# Mutating a nanobody against TsaB

The target is TsaB from Candidatus Woesebacteria, the dimerization subunit (type 1) of the tRNA (adenosine(37)-N6)-threonylcarbamoyltransferase complex.

Target sequence: MKLYIDTSNSQNIKIILDEEVFETQSHKNSSQFLLSFIDESLKKKKKKIRDIKSIEVNVGPGSFTGLRVGVSVANILGYELNIPVNGVDIKTKKYLNIKYE

Starting nanobody, numbered sequentially rather than by an antibody scheme: QVQLVESGGGLVQAGDSLRLSCAASGRTDSSSFIGWFRQALGKEREFVAVIAMGFSFTYYTDSVKGRFTISRDNAKNTVYLQMNSLKPEDTAVYYCARADKGSGSLRNFGDTVDYWGQGTQVTVSS

Backbone model:
Amino acid sequence: MKLYIDTSNSQNIKIILDEEVFETQSHKNSSQFLLSFIDESLKKKKKKIRDIKSIEVNVGPGSFTGLRVGVSVANILGYELNIPVNGVDIKTKKYLNIKYE
Amino acid sequence: QVQLVESGGGLVQAGDSLRLSCAASGRTDSSSFIGWFRQALGKEREFVAVIAMGFSFTYYTDSVKGRFTISRDNAKNTVYLQMNSLKPEDTAVYYCARADKGSGSLRNFGDTVDYWGQGTQVTVSS
Repeated sequence: MKLYIDTSNSQNIKIILDEEVFETQSHKNSSQFLLSFIDESLKKKKKKIRDIKSIEVNVGPGSFTGLRVGVSVANILGYELNIPVNGVDIKTKKYLNIKYE
Repeated sequence: QVQLVESGGGLVQAGDSLRLSCAASGRTDSSSFIGWFRQALGKEREFVAVIAMGFSFTYYTDSVKGRFTISRDNAKNTVYLQMNSLKPEDTAVYYCARADKGSGSLRNFGDTVDYWGQGTQVTVSS
């Protein structure tokens, strides 16, 4: 499945799994919270983290603090699962960086 | 406050191509979705295609896959629908729509639309 991550709004988190949107409000937009929300959403679809085969993440425009969290989690997952992020093989380029995008 | 203006409709023959444009005025953020619906005479309005404004996500109804392509130009705040290999059954009023999609299936995108355009007529003769 493909995971879409959108943390461009500082007050909420959106992800898309299999064309279904999961959304939650967050006053503390952290990598730990986003990872927990992704795992919780996967469980609702009876899926596991290893079922993710590619990731797309919103790199902007939007909240810098929010975008940083989304990009960080996407990079971590892309590296650990050995899957592309925004069409890029993370092992080859190491990381996406929102400071330049 | 967002306004959506469709253009590019017209009368064409089966097999022809047509490109619709949806110009958005007002603020459109990267977390929103813009899409197209159509309504044939005597039928309910149906979903055609949607594009995310912040990443490469697109989604199409089955009847247009491989023939229609949705795209965007963020510099112009414009979304396009390229319609190839047009059929008489594609005849409809085409509406542009915008939503800040909440939780739920994107097959139900219409349930979260907050702005509609006025529509543009597409007529495909045999």

Nothing here has been measured at the bench; every structure and every effect on binding is a computed prediction.

1. With Gly54Leu and Tyr59His in place, both in the nanobody's CDR2, predicted binding falls. One mutation adds a branched hydrophobic side chain to a flexible position, and the other swaps a large aromatic ring for a smaller, more polar one. Neither the starting design nor the variant settles convincingly on the target, so there are no contacts to explain the loss. The starting design remains the parent.

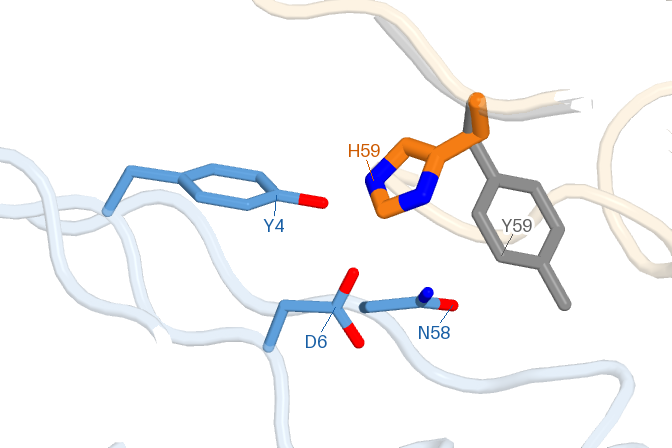
Tyr59His near target Tyr4, Asp6 and Asn58, with the old binder laid onto the new pose; in the close-ups the old side chain is gray, the new one orange and target residues blue. Dashes in these pictures mark polar contacts in a single prediction; a bond that most other predictions lack is treated as absent in the text.

2. After Gly54Tyr and Tyr59Gly, the nanobody is predicted to bind about as before. This pair effectively moves a tyrosine from one CDR2 position to another and leaves a glycine behind. The docking is still uncertain, so we cannot tell whether both mutations are harmless or one offsets the other. Neither is kept.

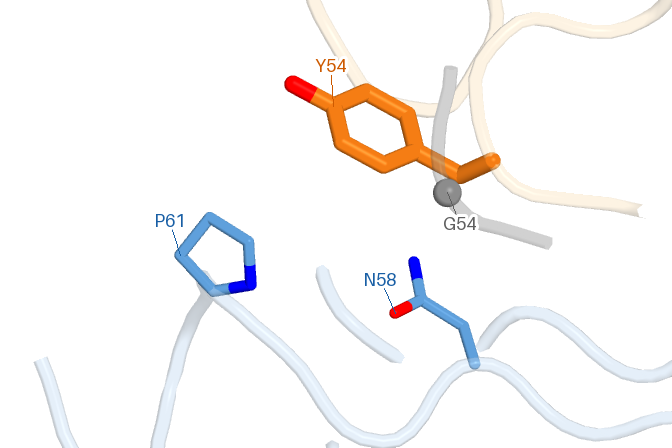
Gly54Tyr, shown with target Asn58 and Pro61.

3. With Phe57Glu, also in CDR2, the modelled nanobody holds the target less firmly. A hydrophobic ring becomes a carboxylate, which is costly to bury without a polar partner. That is only a chemical guess at the cause, since there is no dependable pose on either side of the comparison. Phe57 stays.

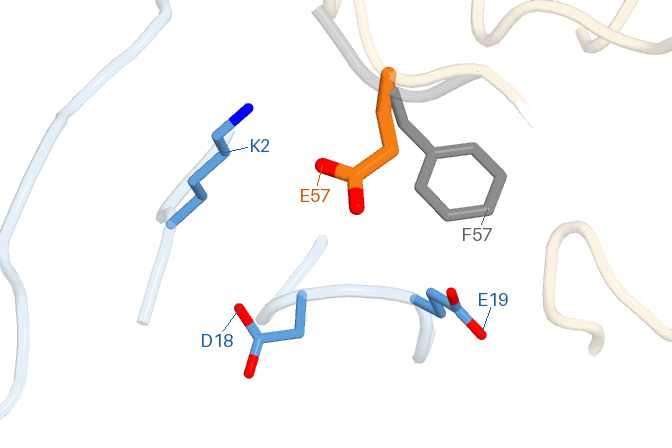
Phe57Glu near target Lys2, Asp18 and Glu19, with the old binder laid onto the new pose.

4. What Ser105Arg and Thr112Tyr produce, together in CDR3, is tighter predicted binding. We now have a pose worth reading. Arg105 lies against the target's Glu20, a strand residue, and forms a salt bridge with it, although it also comes near the like charge of target Lys45. Tyr112 makes no consistent contact with the target. The arginine offers the more obvious explanation, but the tyrosine could be acting through the shape of the loop, and this step does not separate them. The double mutant becomes the parent.

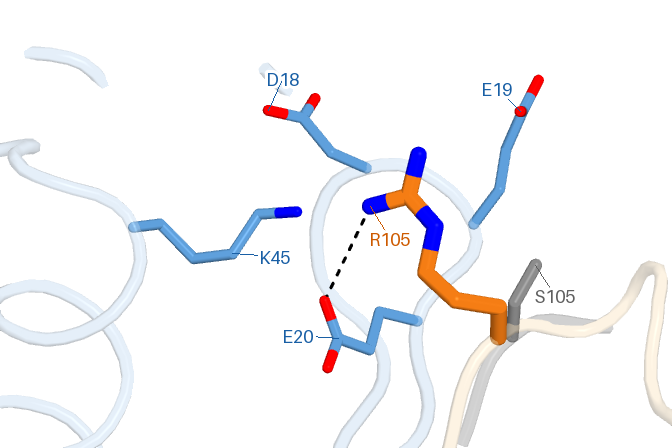
Ser105Arg, shown with target Asp18, Glu19, Glu20 and Lys45.

5. The predicted effect of Gly102Tyr on binding is negative. In the parent, this CDR3 glycine uses its backbone to hydrogen-bond to the target's Glu23; with tyrosine there, the nanobody no longer docks reliably. Glycine lets a main chain approach closely and take conformations that other residues find difficult, so the ring probably either crowds the target strand or reshapes the loop. We keep Gly102.

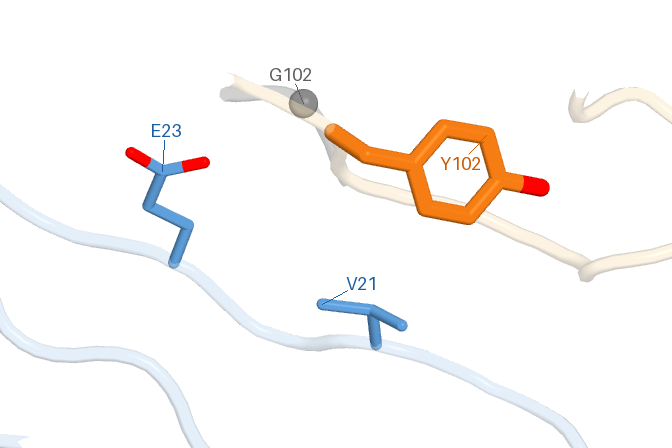
Gly102Tyr, shown with target Val21 and Glu23.

6. Arg105Tyr, in CDR3, comes out neutral for predicted binding. The tyrosine still rests against target Glu20 and makes a hydrogen bond in place of the salt bridge, while the close approach of like charges at target Lys45 disappears. A lost attraction and a lost repulsion may roughly cancel. In any case, the position does not seem to need a positive charge. The parent keeps Arg105.

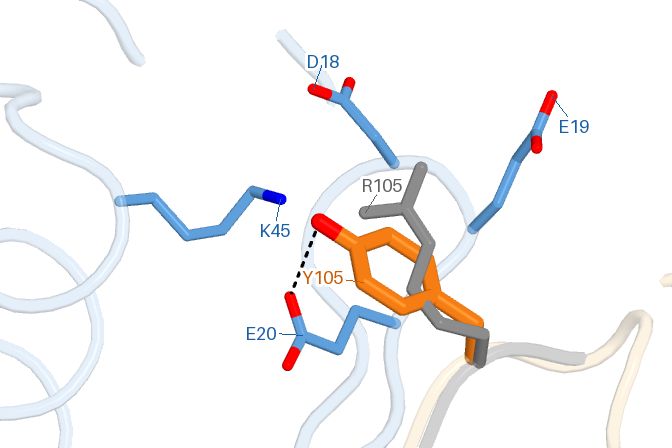
Arg105Tyr, shown with target Asp18, Glu19, Glu20 and Lys45.

7. With Arg105Lys in place, predicted binding stays level. Lysine keeps the charge and lies along target Glu20, but shows neither the salt bridge nor the proximity to Lys45. Arginine, tyrosine and lysine therefore do about equally well, and what they share is enough length to cover Glu20. I would infer that this contact matters more than any particular polar bond. Arg105 is retained.

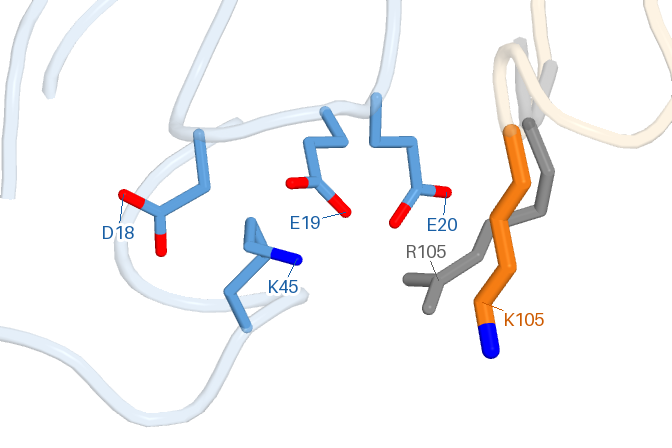
Arg105Lys, shown with target Asp18, Glu19, Glu20 and Lys45.

8. After Phe57Pro, the nanobody is expected to bind more loosely. The parent's Phe57 sits on a hydrophobic patch formed by the target's strand residues Tyr4 and Ile16, and the proline variant has no trustworthy pose. Proline has little reach, restricts the backbone and lacks an amide hydrogen, so it could both uncover the patch and distort CDR2. The earlier loss with glutamate is also consistent with a need for hydrophobic cover here. The parent is unchanged.

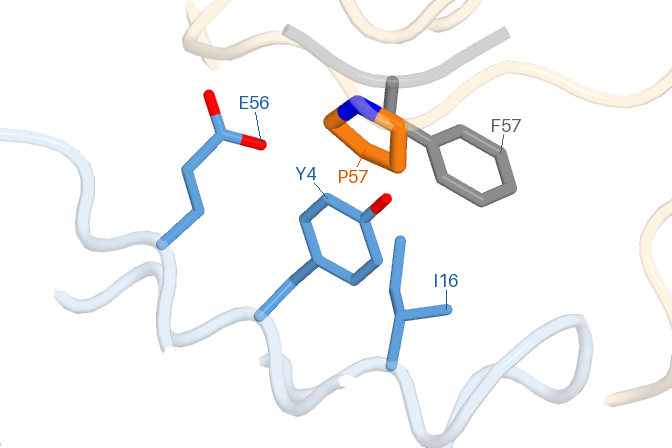
Phe57Pro, shown with target Tyr4, Ile16 and Glu56.

9. With Ser56Thr in CDR2 and Lys101Arg in CDR3, the modelled nanobody holds the target more firmly. Ser56 already hydrogen-bonds to the target's Glu56. Threonine preserves that bond, adds one from its backbone and fits against the glutamate, plausibly helped by its extra methyl group. Lys101 only grazes target Lys14 and Glu23, whereas Arg101 lies against Asn12 and Glu23 and forms a salt bridge with the latter, a pairing well suited to the broad guanidinium group. The neighbours adjust too: the nanobody's Phe33 picks up target Val21, and its Phe55 gives up Ile16 while gaining Ile5 and Glu56. Both mutated sites look better engaged, so the credit stays with the pair, and both go into the new parent.

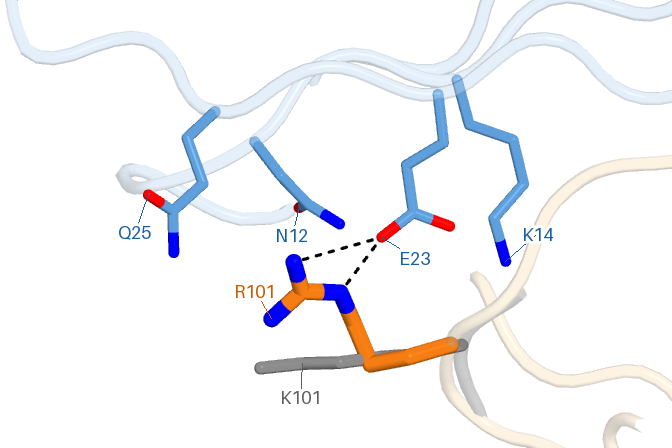
Lys101Arg, shown with target Asn12, Lys14, Glu23 and Gln25.

10. What Phe57Leu produces is tighter predicted binding. Leucine keeps the hydrophobic contact with target Tyr4 and Ile16 but drops the one that phenylalanine makes with Glu19 in this parent. Nearby, the nanobody's Phe55 regains Ile16. There is some cost at target Lys14, which loses its contact with the nanobody's Phe33 and its hydrogen bond from the Asp100 backbone. My reading is that leucine covers the patch while leaving Phe55 more room: unlike glutamate it is hydrophobic, and unlike proline it has reach and an ordinary backbone. Leu57 is carried forward.

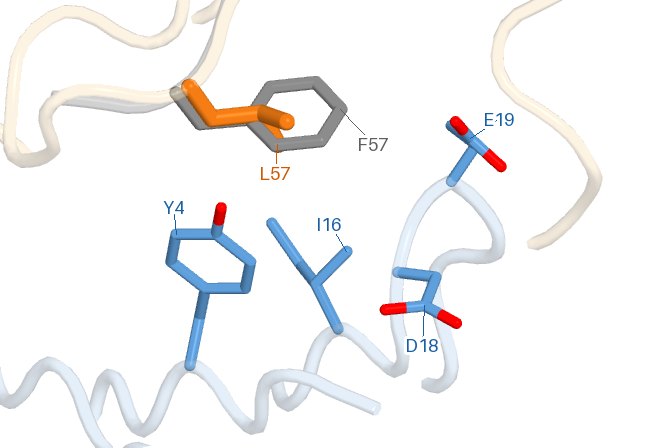
Phe57Leu, shown with target Tyr4, Ile16, Asp18 and Glu19.

11. The predicted effect of Ser30Asn, in CDR1, is neutral. Serine hydrogen-bonds to the target's Asn58, while the longer asparagine bonds instead to the backbone of Gly60 in the same target loop. This looks like an even exchange of one polar contact for another. Ser30 stays in the parent.

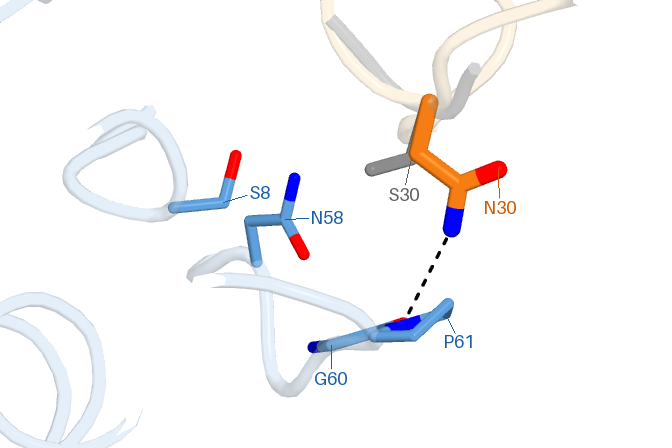
Ser30Asn, shown with target Ser8, Asn58, Gly60 and Pro61.

12. Ser30Leu is predicted to leave the complex about as stable as the parent's. Leucine cannot make the serine's hydrogen bond to Asn58 and only brushes target Asp6, Asn58, Gly60 and Pro61. Elsewhere, the nanobody's Thr56 gains a hydrogen bond to target Lys2, which may compensate. With serine, asparagine and leucine all comparable, position 30 does not appear to depend on a specific side-chain bond. The mutation is not kept.

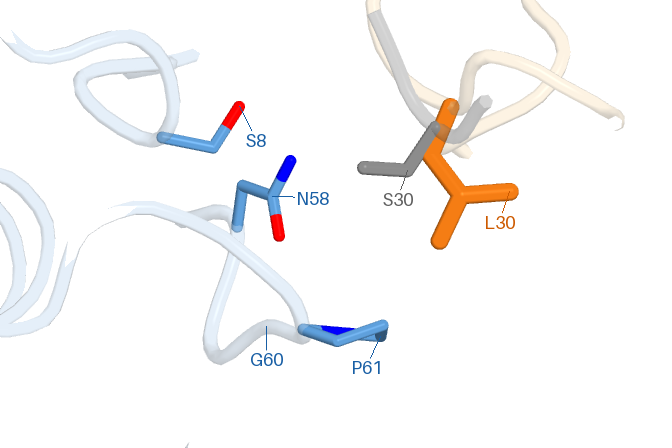
Ser30Leu, shown with target Ser8, Asn58, Gly60 and Pro61.

13. With Thr56Arg and Arg101Asp in place, predicted binding falls sharply. In CDR2, Arg56 keeps the backbone hydrogen bond to target Glu56 and makes a salt bridge with it, but loses the threonine's side-chain hydrogen bond and close fit. In CDR3, Asp101 hydrogen-bonds to target Asn12 but places a negative charge beside Glu23, where Arg101 forms a salt bridge. The nanobody's Phe33 also loses Val21 and its Phe55 loses Ile16, although its Asp100 backbone recovers the bond to Lys14. Turning attraction into repulsion at Glu23 is a likely cause, but the arginine at 56 may contribute too. Evidently a new salt bridge is no guarantee of a better interface. Thr56 and Arg101 both stay.

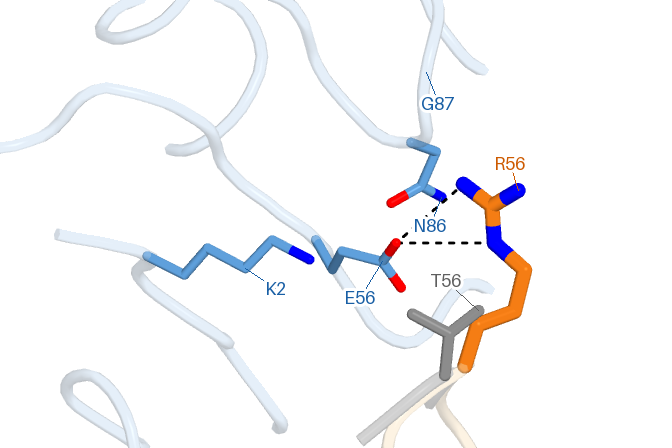
Thr56Arg, shown with target Lys2, Glu56, Asn86 and Gly87.

14. After Asp100Asn, in CDR3, the nanobody is expected to bind as before. The parent's aspartate has only a glancing contact with target Lys14. With asparagine, the backbone at this position hydrogen-bonds to Lys14, and the nanobody's Phe33 touches that lysine again. These additions bring no clear benefit, and removing the negative charge carries no clear cost, which suggests that the carboxylate contributes little. Asp100 is retained.

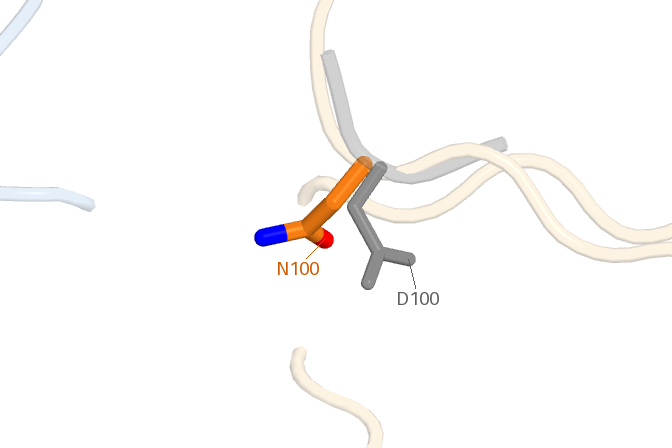
Asp100Asn, with no target residue close enough to be drawn.

15. With Ser30Tyr in CDR1 and Leu106Arg in CDR3, the modelled nanobody holds the target far less firmly. In the parent, Ser30 hydrogen-bonds to target Asn58, while Leu106 makes a main-chain to main-chain hydrogen bond with Glu19 and rests against Glu19 and Val21. The variant has no well-defined pose. Arginine might seem a natural partner for Glu19, but it is a poor substitute for leucine beside a valine and could unseat the backbone pairing. Tyrosine, meanwhile, is larger than anything tolerated at position 30 so far. Either mutation could be responsible, and neither is kept.

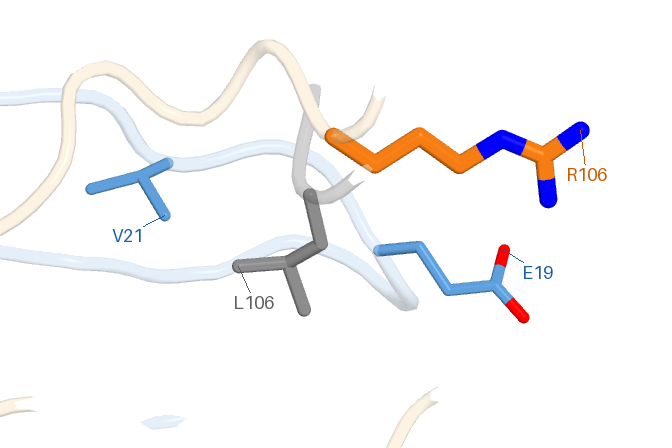
Leu106Arg near target Glu19 and Val21, with the variant laid onto the earlier design's pose.

16. What Gly54Ala produces is tighter predicted binding. This CDR2 glycine has only a faint contact with target Glu56, whereas alanine sets its methyl group against Asn58. The nanobody's Thr56 also gains a hydrogen bond to target Lys2, and its Asp100 backbone gains one to Lys14. Each of those bonds has appeared in a neutral variant, so I suspect the benefit comes from filling a small gap or steadying the loop. Leucine and tyrosine at 54 were tried only alongside mutations at 59, in a poorly docked parent, so they do not set a firm size limit. Ala54 is kept.

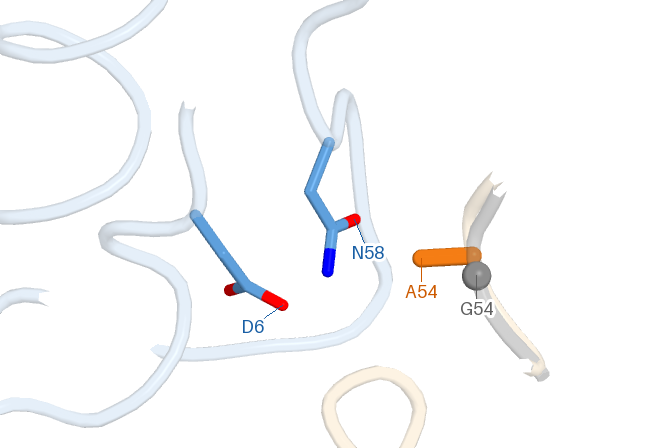
Gly54Ala, shown with target Asp6 and Asn58.

The design from step 16 is the best of the run. It carries Gly54Ala, Ser56Thr, Phe57Leu, Lys101Arg, Ser105Arg and Thr112Tyr, is predicted to bind far better than the starting nanobody, and has a confidently modelled interface.

Final sequence: QVQLVESGGGLVQAGDSLRLSCAASGRTDSSSFIGWFRQALGKEREFVAVIAMAFTLTYYTDSVKGRFTISRDNAKNTVYLQMNSLKPEDTAVYYCARADRGSGRLRNFGDYVDYWGQGTQVTVSS

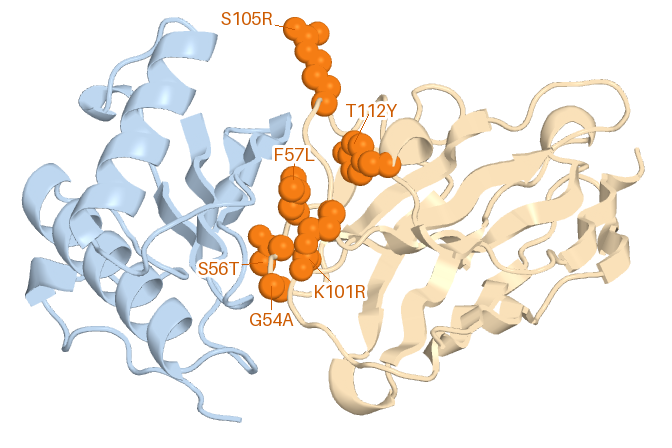
The whole final complex, with the target in pale blue, the binder in pale orange and the side chains that differ from the start as orange spheres.

What the predictions favor on this target is hydrophobic cover for the face of its strands, together with backbone pairing alongside. The patch at target Tyr4 and Ile16 takes the nanobody's Phe55 and Leu57, with leucine preferred to phenylalanine at 57, while Phe33 covers target Ile16 and Val21. Next to these, modest side chains do well: alanine at 54 against target Asn58, and threonine at 56 bonding to target Lys2 and Glu56.

CDR3 follows the target from Glu19 to Glu23, with the backbones of Leu106, Gly104 and Gly102 bonding to Glu19, Val21 and Glu23 respectively. The favored side chains here are arginine at 101 to pair with Glu23, leucine at 106, and a long residue at 105 to lie against Glu20, charged or not. Positions 30 and 100 tolerate some variation. The predictions argue against glutamate or proline at 57 and a bulky residue at 102. More tentatively, because these were tested only in pairs, they also argue against an acid at 101, arginine at 56 or 106, and tyrosine at 30.